# Fitting an antibody to an acidic face of a ferredoxin

How do you hold on to a surface where carboxylates, exposed backbone and greasy side chains lie side by side? Each polar group that gives up water needs a new partner, while each nonpolar patch needs a close fit. That was the problem posed by our target, the ferredoxin component of the naphthalene 1,2-dioxygenase system from Gammaproteobacteria.

Target sequence: MSWIGVCDAEQVQEDFPYSGNIDGKEIGIYLIDGEYYALEDVCPHAYALLSQGFVEDGKVECPLHEAVFDVKTGQCLHGPGGRNLNRYPVRVYDNQIQITFIEENVA

The binder was an antibody Fv, numbered here sequentially along each chain.

Starting design: VH: QVQLVQSGAEVKKPGASVKVSCKASGYTFTDYFMHWVRQAPGQGLEWMGYIKISRGRTKYAQNFQDRVTMTRDTSISTAYMELSRLRSDDTAVYYCARSFEEDLALVMPYWGQGTTVTVSS VL: DIVMSQSPSSLSASVGDRVTITCKSSQSLYFSVFKGNSLAWYQQKPGKSPKLLIYWADKLESGVPDRFSGSGSGTDFTLTISSLQPEDFATYYCQQFLSNATFGQGTKLEIK

In silico complex, binder last:
Amino acid sequence: MSWIGVCDAEQVQEDFPYSGNIDGKEIGIYLIDGEYYALEDVCPHAYALLSQGFVEDGKVECPLHEAVFDVKTGQCLHGPGGRNLNRYPVRVYDNQIQITFIEENVA
Amino acid sequence: QVQLVQSGAEVKKPGASVKVSCKASGYTFTDYFMHWVRQAPGQGLEWMGYIKISRGRTKYAQNFQDRVTMTRDTSISTAYMELSRLRSDDTAVYYCARSFEEDLALVMPYWGQGTTVTVSS
Amino acid sequence: DIVMSQSPSSLSASVGDRVTITCKSSQSLYFSVFKGNSLAWYQQKPGKSPKLLIYWADKLESGVPDRFSGSGSGTDFTLTISSLQPEDFATYYCQQFLSNATFGQGTKLEIK
Repeated sequence: MSWIGVCDAEQVQEDFPYSGNIDGKEIGIYLIDGEYYALEDVCPHAYALLSQGFVEDGKVECPLHEAVFDVKTGQCLHGPGGRNLNRYPVRVYDNQIQITFIEENVA
Repeated sequence: QVQLVQSGAEVKKPGASVKVSCKASGYTFTDYFMHWVRQAPGQGLEWMGYIKISRGRTKYAQNFQDRVTMTRDTSISTAYMELSRLRSDDTAVYYCARSFEEDLALVMPYWGQGTTVTVSS
Repeated sequence: DIVMSQSPSSLSASVGDRVTITCKSSQSLYFSVFKGNSLAWYQQKPGKSPKLLIYWADKLESGVPDRFSGSGSGTDFTLTISSLQPEDFATYYCQQFLSNATFGQGTKLEIK
């Protein structure tokens, strides 16, 4: 089990997710209701970063094609037919956000 | 021949609001994002946020989140930025800037001429 | 936010000189989907709007003279002017476009 450092916790805020490439994967980190969530960041419907889109009410909307995903679960809620997002375990350790690439199952 | 033409200079008192307009021509207005960027005298460029013109969705930089409103009127191809509760350190030139298409929505190839806003007592 | 740091803050040079300006980001700007770095360079002359020079770290915008070039990857980027012309005296800004938009503080290029 390896935890990979991503960013300082303060770099992630309610309306301002973190976006970065971690070990070759595009990862978005979100703060929703005081909790951190990590999702794949490339929108399945288009080559766009979801973290650059619109975050509202625990959802993220793709900036290009208006697909909407639930941040907590990765579930595709609206938009062009597609798959749910992969999500990753996340923790805060010593004021650093860390993830692991052992994917969580999407319900 | 993309053109972005901004409204004229403004002088405001602290506590007031200012609304700057940016009239677009030479392209399909609804296909792009419009950014707003400001520059205080002698300082660098500071991104304020953008509006996706088609649906009017906005994303604001954190330090402007509670004071800025970006809107548009597609019938006259015009974008607006309103900044409220003005302070003297809001004195700056305010630019609108149009994005590239799609995956370059945060790159700004076309800029308006700038609007000087002076905030003084 | 991704912090962008430029160096130097200012420099003086003569027409004909080769000039380099550097930009560092607080995190990697590599975007694996496009196999490119999410960095742009802008030029701004006094009293004028910024002008896009380079995007994807090394792609020249249309109409920009080929004496301008961009290089670098990850966190370290360079703008180069191979033979400085009188019209190149300006302030130069890097900008990341991976997460929102963040500009460097600028590098002022002055005539010696």

All the structures and binding effects that follow were computed, not measured at the bench. At each step, a variant with one substitution was compared with the template, meaning the best design up to that point. Try calling each result as we go.

## The heavy-chain loops around target Phe54 and Leu64

We begin with heavy-chain E102G, in CDR-H3, where the glutamate only grazed target Leu64. Predicted binding was about the same, and the template stayed. Glycine was just as peripheral. Elsewhere, heavy-chain Lys52 lost its hydrogen bond to the backbone of target Leu64, and light-chain Asn100 met target Phe16. The glutamate had probably contributed little.

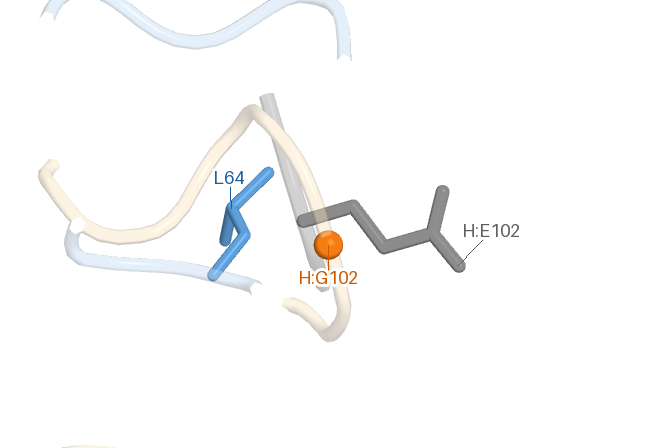
Heavy-chain E102G beside target Leu64, with the old side chain in gray, the new in orange and target residues in blue. Only one of the repeated predictions is pictured each time, with dashes for its possible hydrogen bonds; the text goes by what most predictions agree on, which may be fewer bonds.

Heavy-chain K52V, in CDR-H2, replaced a lysine that lay against target Phe54 and hydrogen-bonded to the backbone of target Pro63 and Leu64. The variant ran about level with the template in silico and was set aside. Valine still touched Phe54, while heavy-chain Arg55 traded its salt bridge with target Glu66 for hydrogen bonds to the target backbone at Cys62, Pro63 and His65. That rearrangement may have covered the loss.

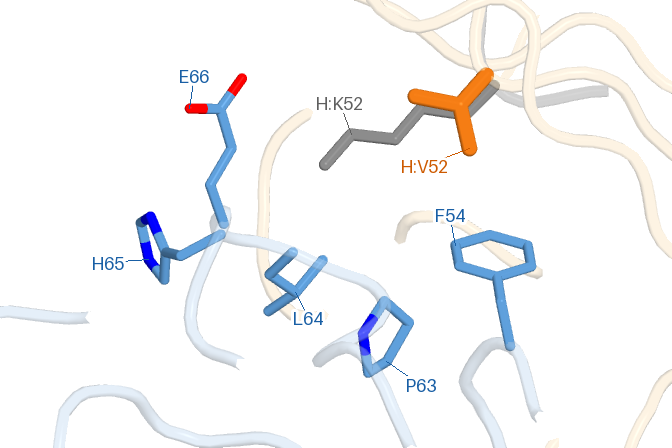
Heavy-chain K52V with target Phe54, Pro63, Leu64, His65 and Glu66.

In the same loop, heavy-chain K59Q put a neutral amide where lysine had donated a hydrogen bond to the backbone of target Ser51. This was predicted to impair binding severely. No reliable pose emerged, so we can only infer that glutamine, shorter and uncharged, made a poor partner for that carbonyl.

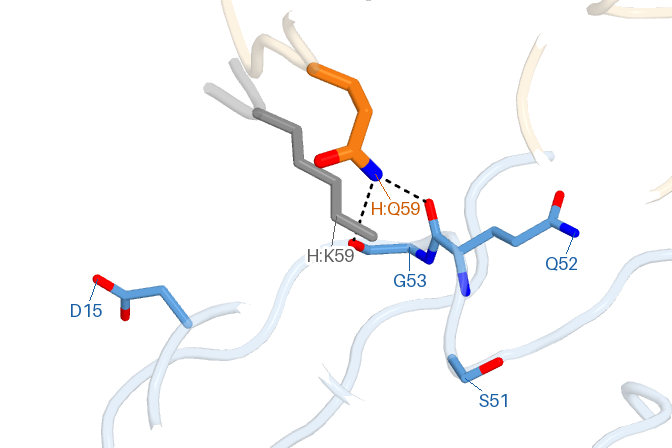
Heavy-chain K59Q with target Asp15, Ser51, Gln52 and Gly53.

## The target's strands, facing CDR-L1 and CDR-H2

Light-chain Q27Y changed a CDR-L1 glutamine that rested on target Tyr18 and hydrogen-bonded to the backbone of target Ser19. The variant underperformed in silico, and its placement was uncertain. A slim amide can pair with the edge of a strand, which a rigid phenol may have been unable to do here.

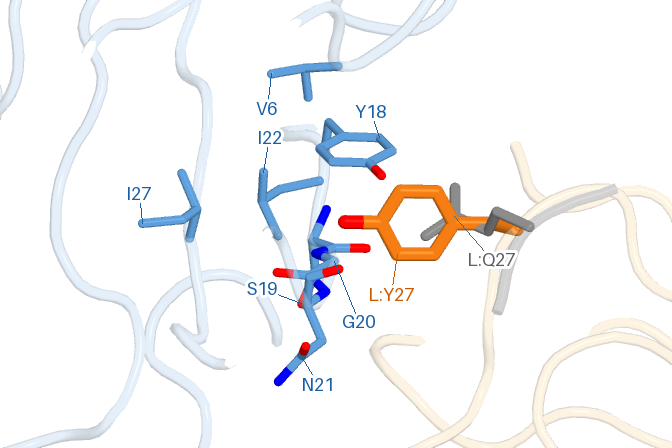
Light-chain Q27Y, laid onto the earlier design's pose, near target Tyr18, Ser19, Gly20 and Asn21.

Heavy-chain R57Y replaced a CDR-H2 arginine that lay across target Phe54 and formed salt bridges with target Glu56 and Glu61. The result was a far poorer predicted binder, with no dependable pose. Tyrosine could in principle pack against a phenyl ring, but it offers no positive charge, and the lost pairing with the glutamates was the likely cost.

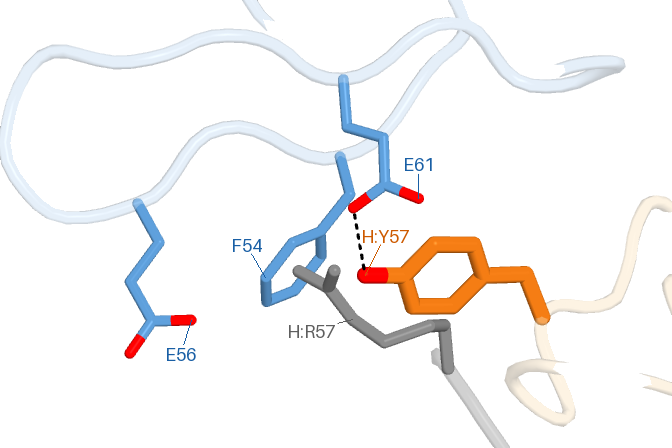
Heavy-chain R57Y with target Phe54, Glu56 and Glu61.

Back in CDR-L1 came light-chain S32K. The serine hydrogen-bonded to target Asn21 and Glu26, and its backbone also bonded to Glu26. Lysine was predicted to impair binding, and its contacts could not be assigned. Despite the attractive charge, it was probably too long for a place where the loop came so close to the target.

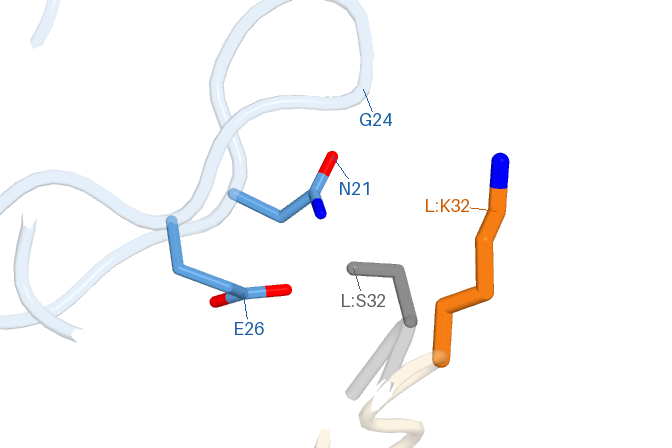
Light-chain S32K with target Asn21, Gly24 and Glu26.

The next step, light-chain Q27F, offered a purely nonpolar ring in place of the glutamine that met target Tyr18 and Ser19. It underperformed badly in silico and gave no trustworthy geometry. Phenylalanine's side chain cannot replace the hydrogen bond to Ser19, and any aromatic packing apparently failed to compensate.

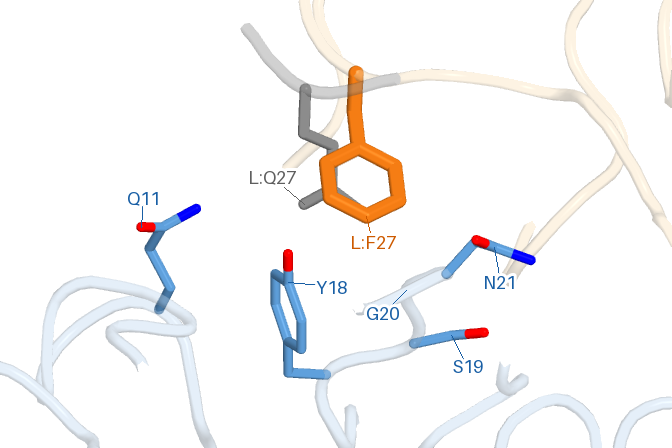
Light-chain Q27F with target Gln11, Tyr18, Ser19, Gly20 and Asn21.

What about a smaller ring that can form hydrogen bonds? Light-chain Q27H brought one to the same contact with target Tyr18 and Ser19. Predicted binding fell sharply, again without a clear pose. Since tyrosine, phenylalanine and histidine all trailed glutamine, the reach and flexibility of its amide seemed to matter more than polarity alone.

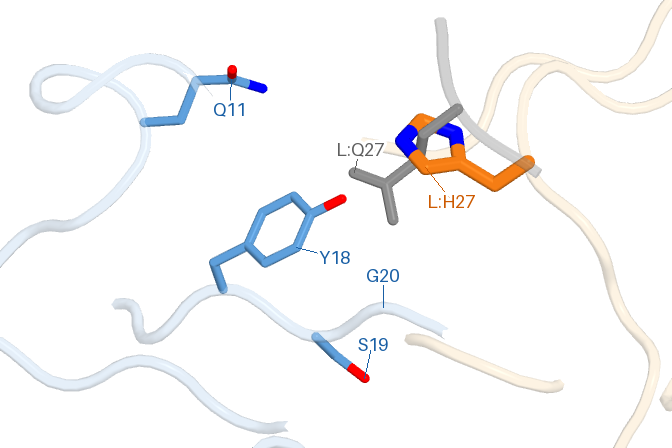
Light-chain Q27H with target Gln11, Tyr18, Ser19 and Gly20.

Light-chain F31K, also in CDR-L1, exchanged a ring lying against target Glu26 and Leu49 for a flexible cation. Predicted binding hardly moved, so the template was kept. Lysine preserved that packing, hydrogen-bonded to target Ser19 and formed salt bridges with target Glu26 and Asp41. Farther away, heavy-chain Trp47 and Lys59 took over from heavy-chain Gln62 against target Phe16, and Lys59 bonded to the backbone of target Gly53. The cost of stripping water from the charges may have cancelled these gains.

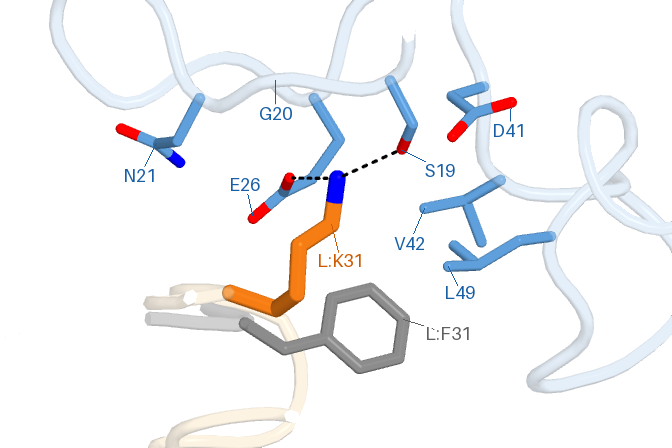
Light-chain F31K among target Ser19, Glu26, Asp41 and Leu49.

## CDR-H2 over target Phe54

Heavy-chain T58F enlarged a threonine that only brushed target Phe54. It made no appreciable difference in silico and was not carried forward. The new ring hardly engaged Phe54 either, which suggested that this position was poorly placed to use extra bulk.

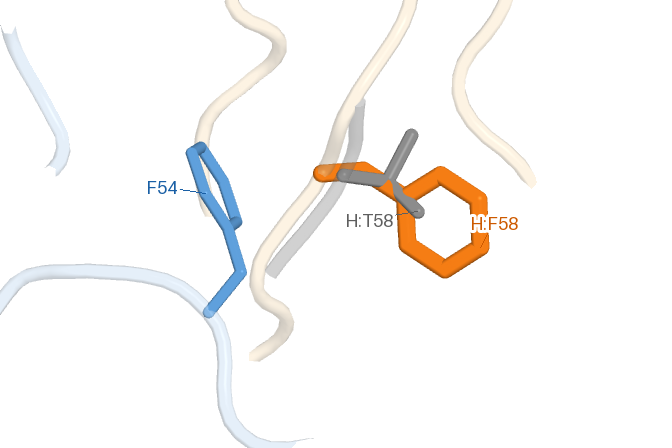
Heavy-chain T58F beside target Phe54.

With heavy-chain K52M, an uncharged chain of similar length replaced the lysine that touched target Phe54 and bonded to the backbone of target Pro63 and Leu64. This was a much poorer predicted binder, and no convincing pose was found. Lost charge alone could not explain it, because valine had been tolerated. Perhaps the longer methionine obstructed the shift of heavy-chain Arg55 seen with valine, but the contacts left that open.

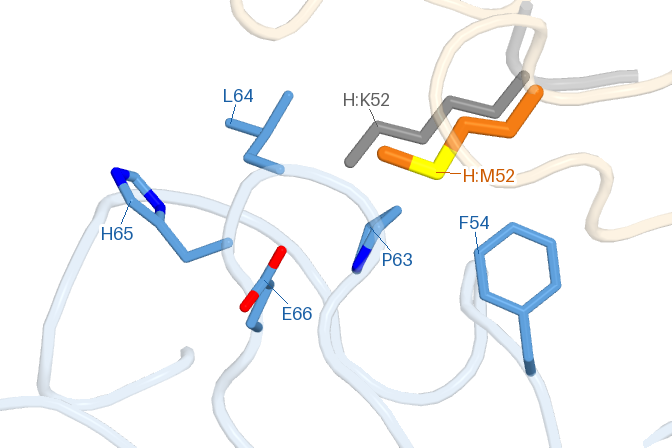
Heavy-chain K52M with target Phe54, Pro63, Leu64, His65 and Glu66.

Heavy-chain Y50S shrank a tyrosine that leaned on target Phe54 and hydrogen-bonded to the backbone of target Gln52. The substitution was predicted to impair binding, leaving the pose in doubt. Serine kept a hydroxyl, but without the ring it presumably could neither cover Phe54 nor reach the same backbone.

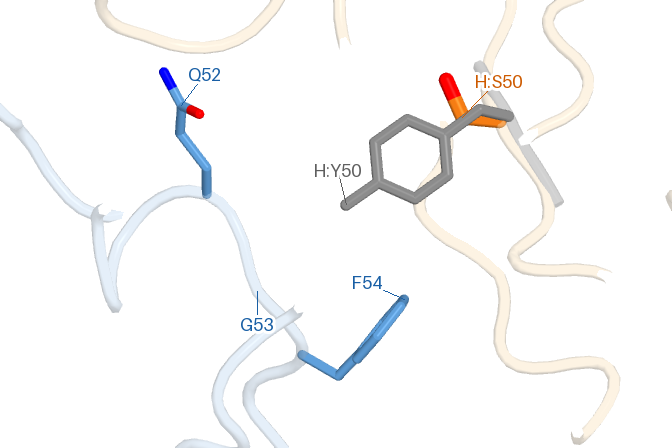
Heavy-chain Y50S with target Gln52, Gly53 and Phe54.

## The CDR3 loops around target Gln52

The template was still the starting design when light-chain L98R was tried in CDR-L3. The leucine's only steady contact was a hydrogen bond from its own backbone to target Gln52. Arginine outperformed it in silico, and this variant became the template. The backbone bond survived, while the new side chain lay along target Gly20, hydrogen-bonded to its backbone and formed a salt bridge with target Glu26. A long cation seemed well suited to crossing the open space over a glycine to reach a carboxylate.

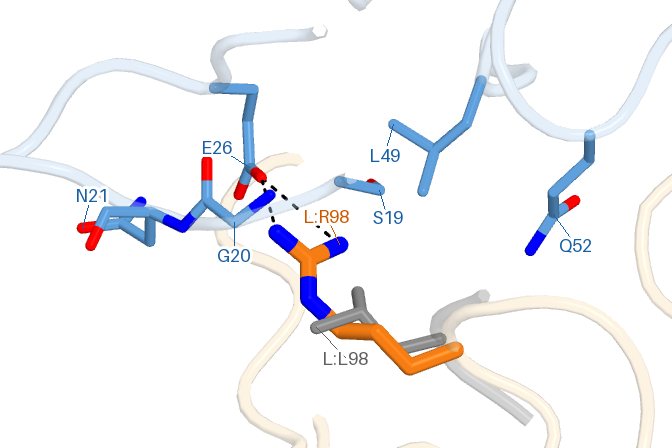
Light-chain L98R with target Ser19, Gly20, Glu26 and Gln52.

Light-chain R98K then kept the charge but changed the side chain that engaged target Gly20 and Glu26. It underperformed the new template by a wide margin in silico, so arginine stayed. Lysine made no lasting contact with the target. Heavy-chain Leu106 also left target Gln52, and light-chain Gln27 lost its bond to target Ser19. The position probably depended on arginine's reach and its flat, hydrogen-bonding guanidinium group.

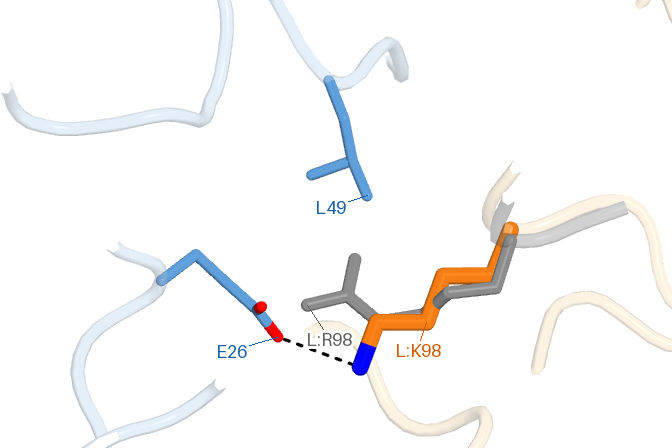
Light-chain R98K near target Glu26 and Leu49, with the old binder laid onto the new pose.

In CDR-H3, heavy-chain A105I added a branched side chain where alanine had no consistent contact with the target. This was predicted to improve binding, and it joined light-chain Arg98 in the template. Isoleucine reached target Pro63. Meanwhile, heavy-chain Lys59 gained packing and a hydrogen bond at target Gln52, and heavy-chain Gln65 lost its bond to target Asp15. Covering more of the nonpolar proline ring was the likely benefit.

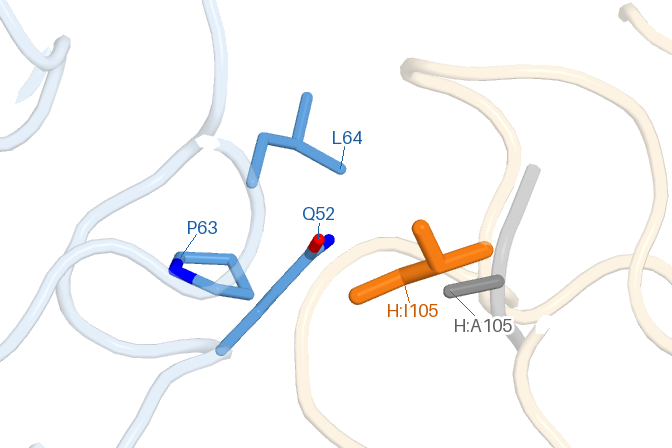
Heavy-chain A105I with target Gln52, Pro63 and Leu64.

## CDR-L1 beside target Glu26

Light-chain Y30V trimmed a tyrosine that only skimmed target Asn21 and Glu26. The variant was a comparable predicted binder and was not adopted. Valine remained at the fringe, so the ring seemed dispensable. Hydrogen bonds from heavy-chain Lys59 to target Gln52 and from light-chain Arg98 to target Gly20 disappeared without evident cost.

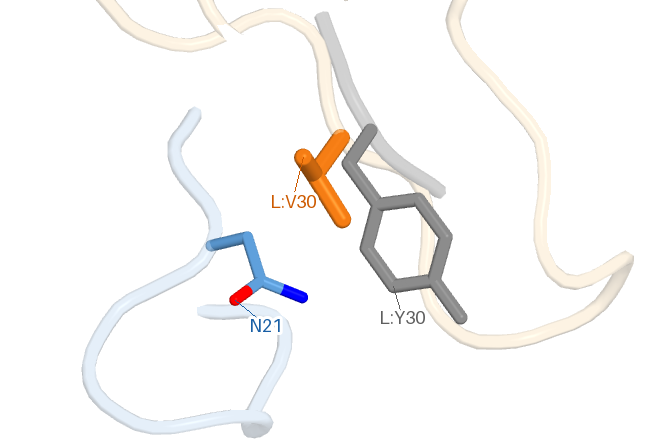
Light-chain Y30V beside target Asn21.

Next door, light-chain F31I put a smaller aliphatic group in place of the ring that touched target Glu26 and Leu49. It outperformed the template in silico and was kept. Isoleucine contacted Leu49 alone. Light-chain Arg98 settled against target Ser19 while losing its bond to target Gly20, and heavy-chain Lys59 let go of target Gln52. These contacts did not clearly explain the gain. Possibly isoleucine covered the leucine without crowding the salt bridge at Glu26, and without the charge that lysine would have had to bury.

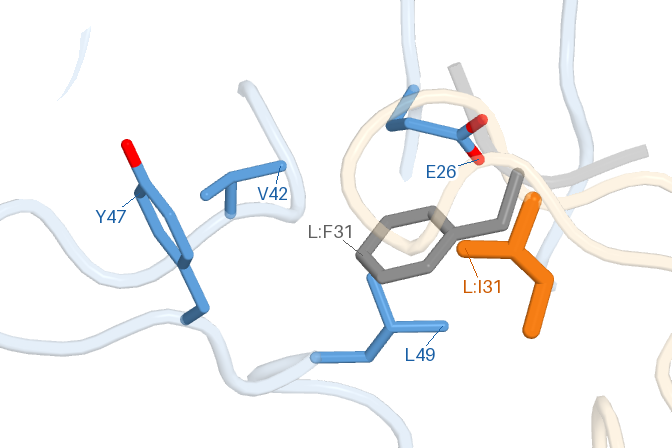
Light-chain F31I with target Glu26, Val42, Tyr47 and Leu49.

## The whole interface

The best design of the series combined light-chain F31I/L98R with heavy-chain A105I. It was a far better predicted binder than the starting design, and its interface was modelled with confidence.

Final design: VH: QVQLVQSGAEVKKPGASVKVSCKASGYTFTDYFMHWVRQAPGQGLEWMGYIKISRGRTKYAQNFQDRVTMTRDTSISTAYMELSRLRSDDTAVYYCARSFEEDLILVMPYWGQGTTVTVSS VL: DIVMSQSPSSLSASVGDRVTITCKSSQSLYISVFKGNSLAWYQQKPGKSPKLLIYWADKLESGVPDRFSGSGSGTDFTLTISSLQPEDFATYYCQQFRSNATFGQGTKLEIK

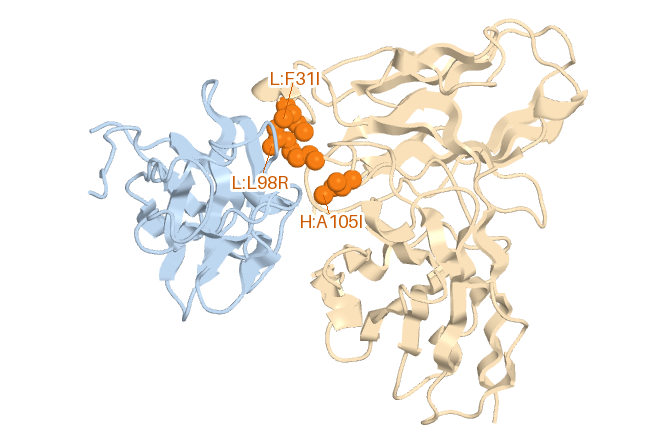
The final complex, with the target in pale blue, the binder in pale orange and the side chains that differ from the start as orange spheres.

So what did this target want? The predictions favored arginines facing its glutamates: heavy-chain Arg57 at target Glu56 and Glu61, and light-chain Arg98 at target Glu26. They also favored hydrogen-bonding groups of suitable length, with heavy-chain Tyr50 and Lys59 and light-chain Gln27 reading the target backbone, and the small light-chain Ser32 beside target Asn21 and Glu26. For the nonpolar patches they preferred isoleucine, at heavy-chain 105 against target Pro63 and at light-chain 31 against target Leu49.

The substitutions tried at the fringe, at heavy-chain 58 and 102 and light-chain 30, mattered little. In the heavy chain, the predictions argued against serine at 50, methionine at 52, tyrosine at 57 and glutamine at 59. In the light chain, they argued against rings at 27 and lysine at 32 or 98. Even on this acidic surface, added positive charge was predicted to help only when the side chain carrying it also suited the site.